Researcher: How does a small protein grip a site that offers both an exposed strand edge, which needs backbone hydrogen bonds, and greasy helical surfaces dotted with charges? The target is an IDEAL domain-containing protein from Bacillaceae.

Target sequence: MDLIVSSENGIKVECLEYGYKKENLVSHSKTLQCGDVLTVSNKGKYVVGVGWFVLISVNKKIKDYMWTKELEEAIHSNKTMPIIDCMLDYFNVSFQLDRALESRNKQLFLSLSEKKTKLSFLYNRISGKLPVGL

Starting 66-residue binder: MPTKEELLEEAQRELDEIEFDIEDAEDGEEPSEEDFEEGERILRRWWFSYFSRRAILRRFLRRNFS

In silico complex, binder last:
Amino acid sequence: MDLIVSSENGIKVECLEYGYKKENLVSHSKTLQCGDVLTVSNKGKYVVGVGWFVLISVNKKIKDYMWTKELEEAIHSNKTMPIIDCMLDYFNVSFQLDRALESRNKQLFLSLSEKKTKLSFLYNRISGKLPVGL
Amino acid sequence: MPTKEELLEEAQRELDEIEFDIEDAEDGEEPSEEDFEEGERILRRWWFSYFSRRAILRRFLRRNFS
């Protein structure tokens, strides 16, 4: 499962270094930047009194166990999105731009053009992972 | 064309094929059965949402680009 950081200010997540309970937990804060691609694995670790950390790779390179609470908050606050949703949004805005041109609605066209600029940046970060044969 | 129900059934089949590897941190105390089930429930919810979205995208691409 792949997510992309869509927040311009990025997100901060706590990463597990070691420890198995709240009293001996050692963690560090990691800032993920806008356009970072997160690959969520099927692997997790439990820390008593804190909760679950899931193994995530950033841009297919760095792997850390990240606190699930903060990841859920980021998903629900639209600071990260599934790459699938980013692709759908990109295609949808592209269709809306064509309709704005056909209707000669200059204000709508300029608004959609700004929206597409950000989506194009995110889309280019994920285009090599598209399920294009599907 | 697959129905919404058929797409959700496909997503459920893909989820059922995933084996979650949830373990103690660094040979610590084992999580309780309830804590283990919570971890699985969180991951299953994320993966099901992802597979459902992917099925919708595949349908969209087949309709508009095939």

Modeller: All the structures and outcomes here are computed, and none has been tested by experiment.

Researcher: In the binder, how does tyrosine in place of Asp21 look for binding?

Modeller: Poor; predicted binding deteriorates. Asp21 pairs its backbone with the target's Asn42 and Gly44 and rests against Lys43. The mutant finds no reliable pose, so the cause is uncertain, though an acid may suit that lysine better. The starting design remains the running best.

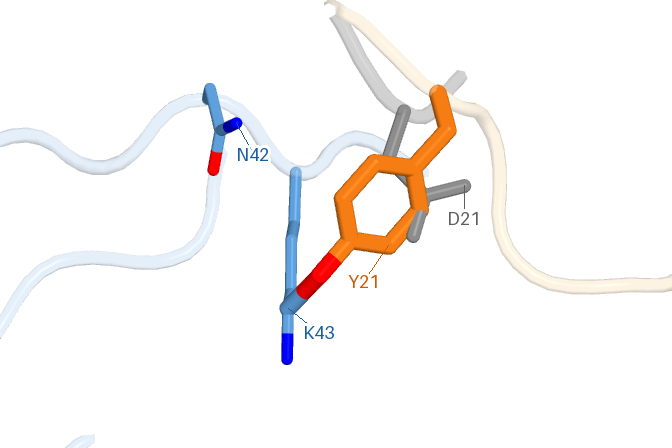
Tyrosine in place of Asp21 near Asn42 and Lys43, with the old side chain gray, the new one orange and target residues blue. The close-ups each come from a single predicted structure, whose polar contacts are dashed; the text follows the consensus of the predictions, so the two can differ.

Researcher: Label the mutant with proline in place of Asp24: gain, loss or neutral?

Modeller: A predicted gain, making it the running best. Both residues only graze the target's Tyr46, but binder Glu26 gains a hydrogen bond to the backbone of target Gly19. Proline may stiffen the strand between Glu23 and Ala25, which do the backbone pairing.

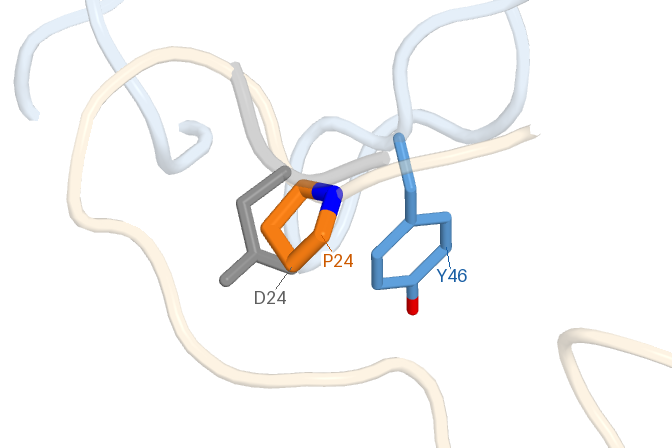
Proline in place of Asp24, with target Tyr46.

Researcher: True or false: leucine in place of Ile56, with glutamine in place of Arg58, would cost binding.

Modeller: True, much of the predicted binding is lost. Position 56 loses its faint touch on target Leu88, while Gln58 keeps arginine's contact with target Leu134 and adds Pro131. These small shifts don't explain the drop, and both substitutions are discarded.

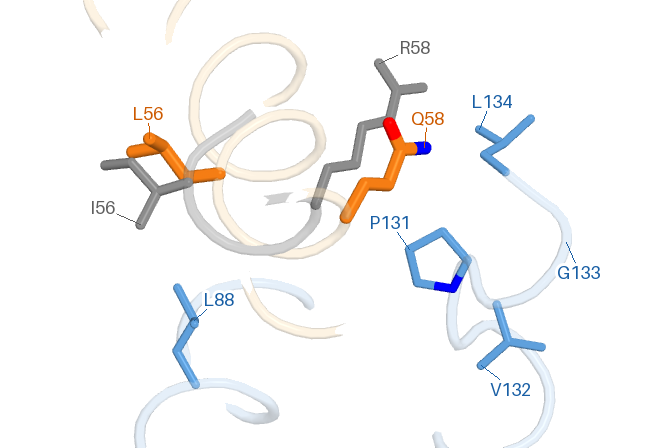
Leucine in place of Ile56 and glutamine in place of Arg58, with target Leu88, Pro131 and Leu134.

Researcher: How is binding affected by leucine in place of Trp47 plus isoleucine in place of Asn64?

Modeller: Very negatively, in the prediction. Trp47 lies against target Met1 and Asn64 against target Phe95, but the mutant has no dependable placement. Either substitution could be responsible, and neither stays.

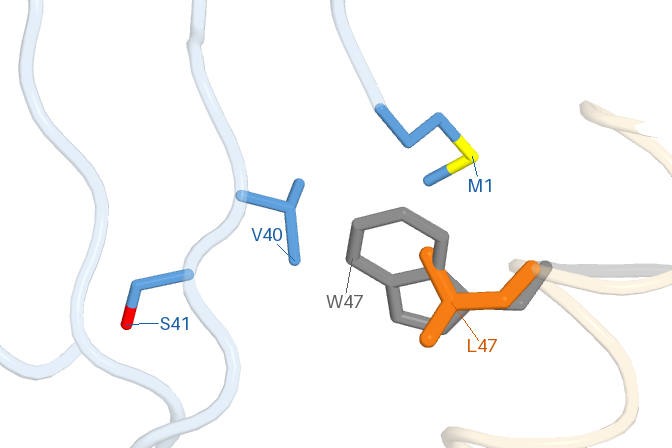
Leucine in place of Trp47, with target Met1, Val40 and Ser41.

Researcher: Quick check on leucine in place of Ile22: gain, loss or wash?

Modeller: A computed gain, and the new running best. Both side chains sit against the target's Gly44 and Trp52. With the partners unchanged, I infer that leucine, branching farther from the backbone, fits that surface better.

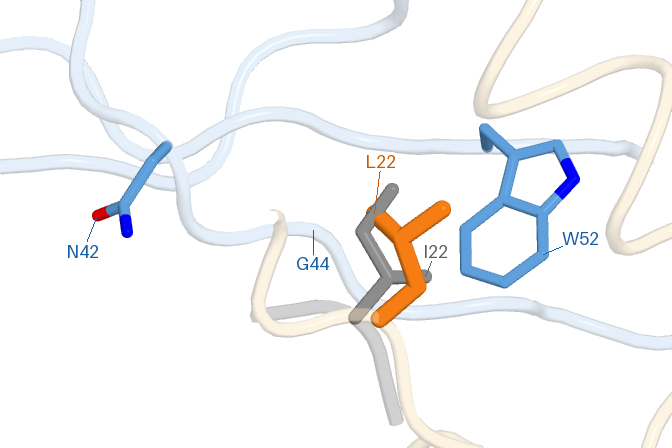
Leucine in place of Ile22, with target Asn42, Gly44 and Trp52.

Researcher: How do tyrosine in place of Pro31 and valine in place of Asp35 look?

Modeller: Unfavorable; modelled binding falls, so neither is kept. Position 31, in a loop, trades target Trp52 for Val48. Valine cannot make aspartate's hydrogen bond to target Tyr46, and binder Glu26 loses its hold on target Tyr18 and Gly19. Any of these losses may contribute.

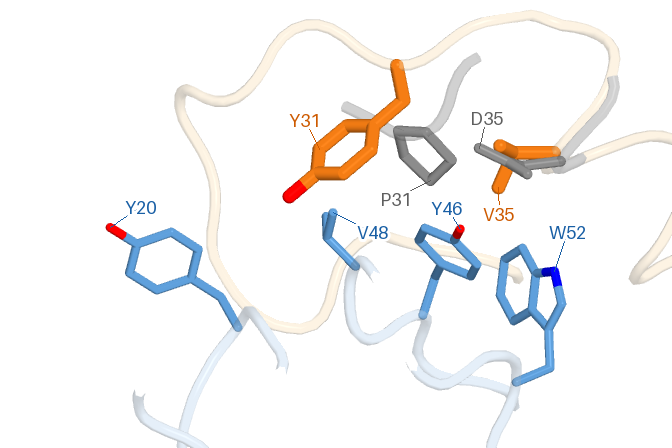
Tyrosine in place of Pro31 and valine in place of Asp35, with target Tyr46, Val48 and Trp52.

Researcher: Gain, loss or neutral for isoleucine in place of Pro24 with tryptophan in place of Arg54?

Modeller: A large predicted loss, and the running best stands. Tryptophan keeps arginine's contact with target Ile84 and adds Ile83 and Pro131. Isoleucine, like proline, hardly reaches target Tyr46, but binder Glu26 loses the hydrogen bond that arrived with proline. That fits a shaping role for Pro24, without clearing the tryptophan.

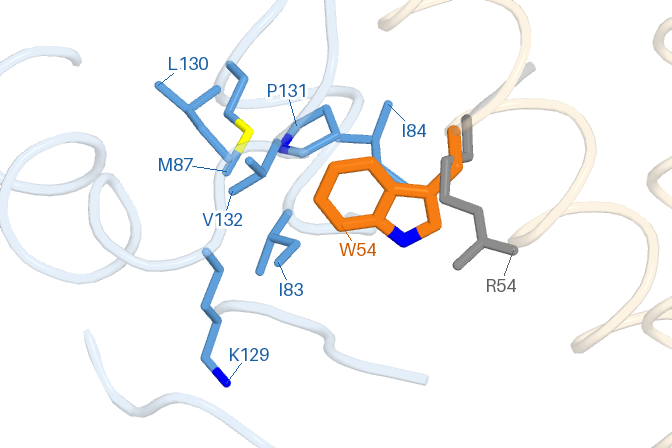
Tryptophan in place of Arg54, with target Ile83, Ile84 and Pro131.

Researcher: True or false: aspartate in place of Glu26, with phenylalanine in place of Leu57, would cost binding.

Modeller: False; predicted binding improves, and both join the running best. Asp26 preserves the contacts with target Tyr18 and Gly19. Phe57, on the binder's second helix, keeps target Ile84, Met87 and Leu88 and exchanges Leu134 for Phe91. A ring plausibly suits that hydrophobic patch, but the credit can't be divided.

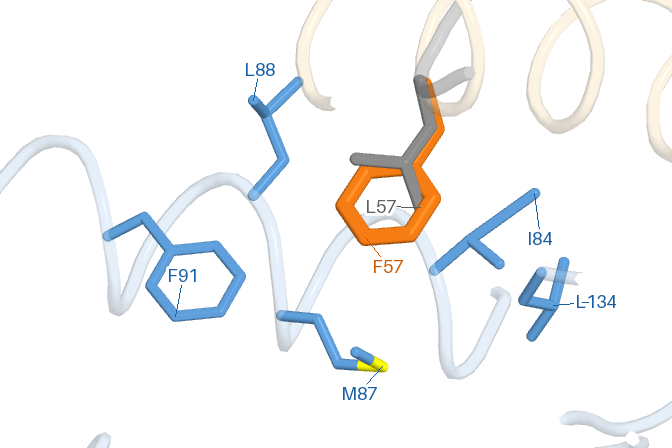
Phenylalanine in place of Leu57, with target Ile84, Met87, Leu88, Phe91 and Leu134.

Researcher: What do glutamine in place of Leu22 and leucine in place of Gly39 do to binding?

Modeller: They lower it sharply in the model and are dropped. Gln22 leaves the target's Gly44 and Trp52 to hydrogen-bond with the backbone of Tyr46. Leu39 presses on Trp52, which glycine only skims. Lost hydrophobic packing or crowding could be the cause.

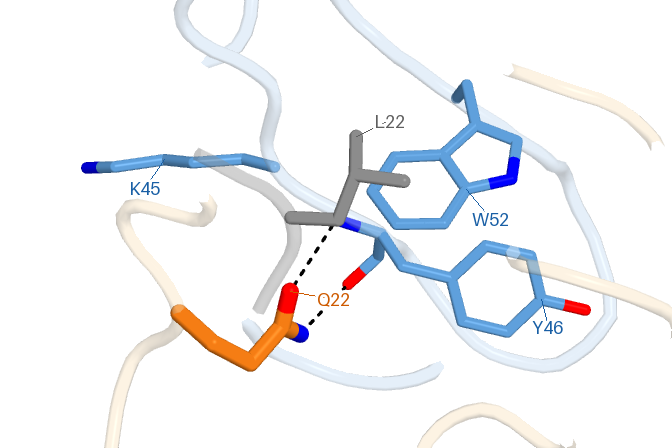
Glutamine in place of Leu22, with the old binder overlaid on the new pose and target Lys45, Tyr46 and Trp52.

Researcher: Aspartate in place of Glu19: gain, loss or wash?

Modeller: A predicted wash, so Glu19 stays. Both residues hydrogen-bond to target Asn42 through their backbone, which probably makes side-chain length unimportant.

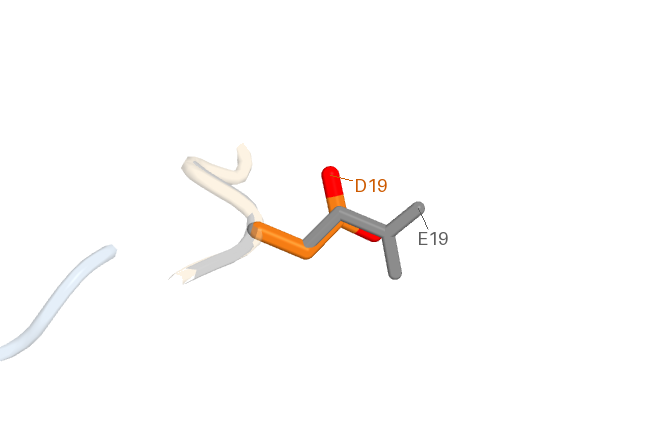
Aspartate in place of Glu19, with no target residue near enough to draw.

Researcher: How do threonine in place of Phe20 and lysine in place of Tyr50 look?

Modeller: Unremarkable, with computed binding about level. Threonine gives up most of the ring's contact with target Asn42. Lysine keeps target Met1 and loses Ile84, but forms a salt bridge with Asp2. Gains and losses may cancel; the running best is unchanged.

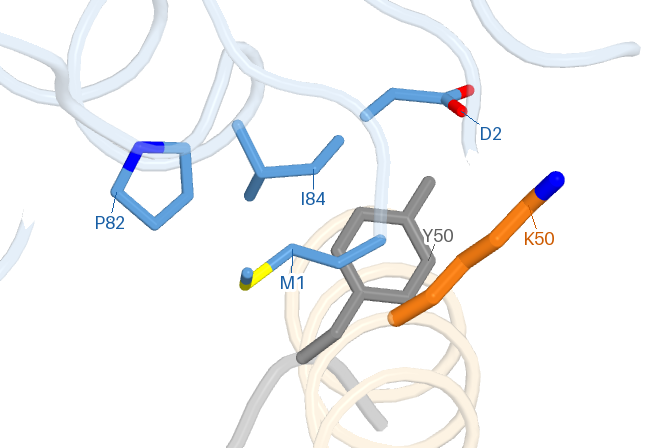
Lysine in place of Tyr50, with target Met1, Asp2, Pro82 and Ile84.

Researcher: How would you label tyrosine in place of Leu22 with methionine in place of Arg45?

Modeller: A heavy predicted loss, so neither carries forward. Tyr22 meets the same target residues as leucine, Gly44 and Trp52, but uncharged methionine forfeits the salt bridge to target Glu72. That is the visible suspect, though tyrosine's bulk may also matter.

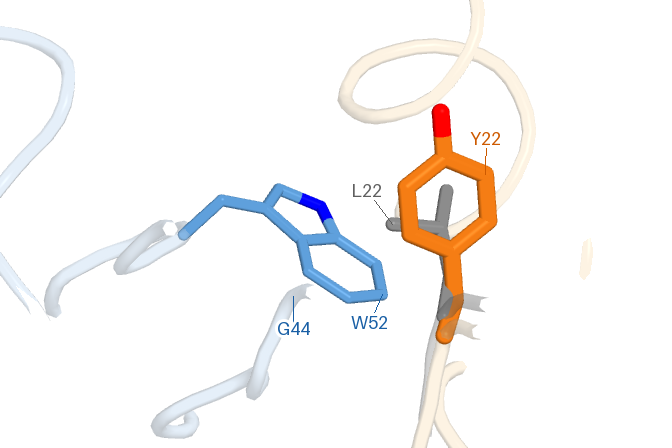
Tyrosine in place of Leu22, with target Gly44 and Trp52.

Researcher: True or false: aspartate in place of Gly39, with asparagine in place of Arg45, would cost binding.

Modeller: True, the predicted cost is large, and both are set aside. Asp39 gains a hydrogen bond to target Trp52, but binder Asp35 loses target Tyr46, and Asn45 no longer reaches target Glu72. Every mutant altering Gly39 or Arg45 has fared badly, although always with another substitution present.

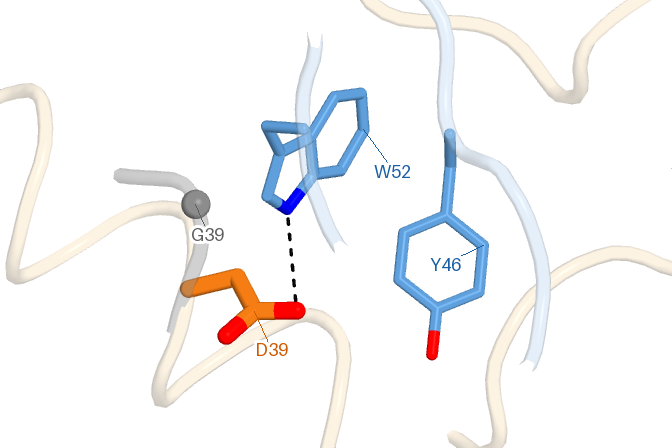
Aspartate in place of Gly39, with target Tyr46 and Trp52.

Researcher: How is binding affected by phenylalanine in place of Trp47?

Modeller: Hardly at all, as modelled, so Trp47 remains. Phenylalanine still covers target Met1 and picks up Val40, which binder Trp46 loses. A smaller aromatic ring appears sufficient.

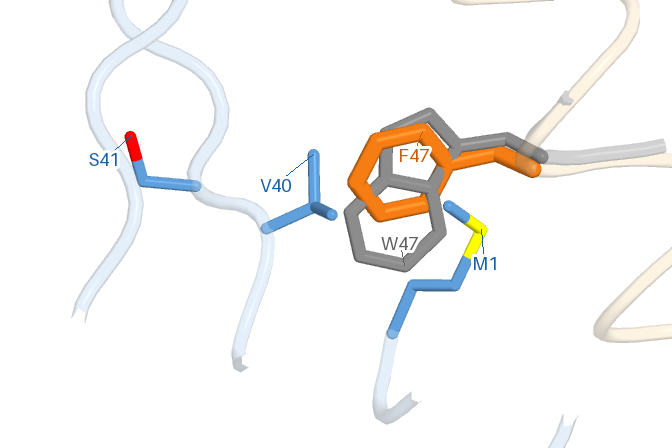
Phenylalanine in place of Trp47, with target Met1, Val40 and Ser41.

Researcher: And tyrosine in place of Leu61: gain, loss or wash?

Modeller: A wash by prediction, and it isn't adopted. Leucine only brushes the target's Phe91 and Leu134, whereas tyrosine settles against Phe91 and Val132. The added contact brings no evident benefit.

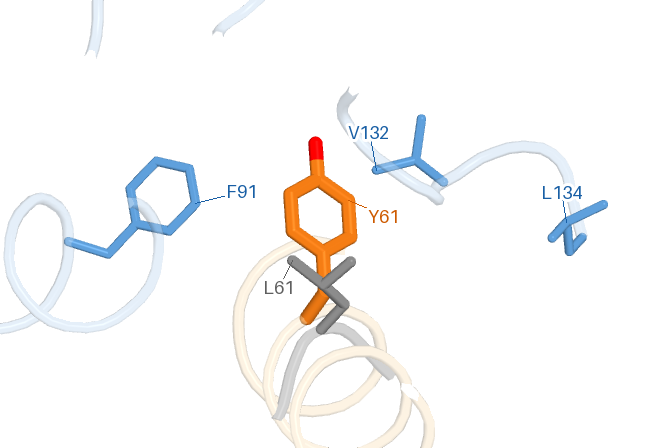
Tyrosine in place of Leu61, with target Phe91, Val132 and Leu134.

Researcher: How does glycine in place of Leu22 look?

Modeller: Poor; expected binding weakens, so leucine stays. Glycine scarcely meets the target's Gly44 and Trp52, and binder Phe20 shifts onto them, apparently without compensating. This single substitution supports a role for leucine's packing, though glycine may also loosen the strand.

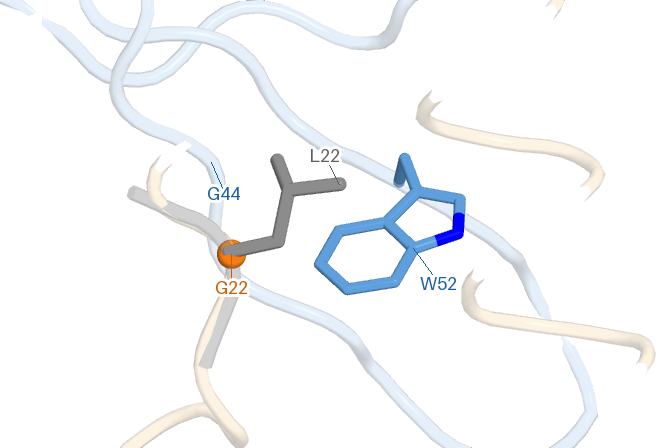
Glycine in place of Leu22, with target Gly44 and Trp52.

Researcher: Which design comes out best overall?

Modeller: The one carrying Leu22, Pro24, Asp26 and Phe57. Its interface is confidently modelled, and its predicted binding is far better than the starting design's.

Final sequence: MPTKEELLEEAQRELDEIEFDLEPADDGEEPSEEDFEEGERILRRWWFSYFSRRAIFRRFLRRNFS

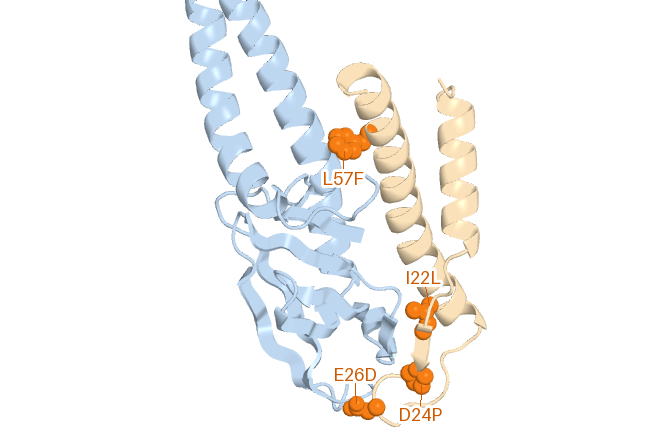
The final complex, target pale blue and binder pale orange, with side chains that differ from the start as orange spheres.

Researcher: So what does this target want from a binder?

Modeller: The predictions favor a strand whose residues 21, 23 and 25 pair with the target's backbone at Asn42, Gly44 and Tyr46. Around it they favor aspartate at 21, leucine at 22 against target Trp52, and proline at 24. The best design also has Asp26 bonding to target Gly19 and Asp35 to target Tyr46.

Along the binder's second helix, aromatics cover the hydrophobic surfaces: Trp46 against target Val40, Leu71 and Ile75, either tested ring at 47 against Met1, and Phe57, Phe60 and Phe65 over the patch around Leu88 and Phe91. Binder Arg45 and Arg53 answer the target's Glu72 and Asp85 with positive charges.

The predictions argue against tyrosine at 21 and glycine at 22 and, less certainly because those substitutions came in pairs, against enlarging Gly39, neutralizing Arg45 or replacing Pro24. Extra contacts alone do not ensure better predicted binding.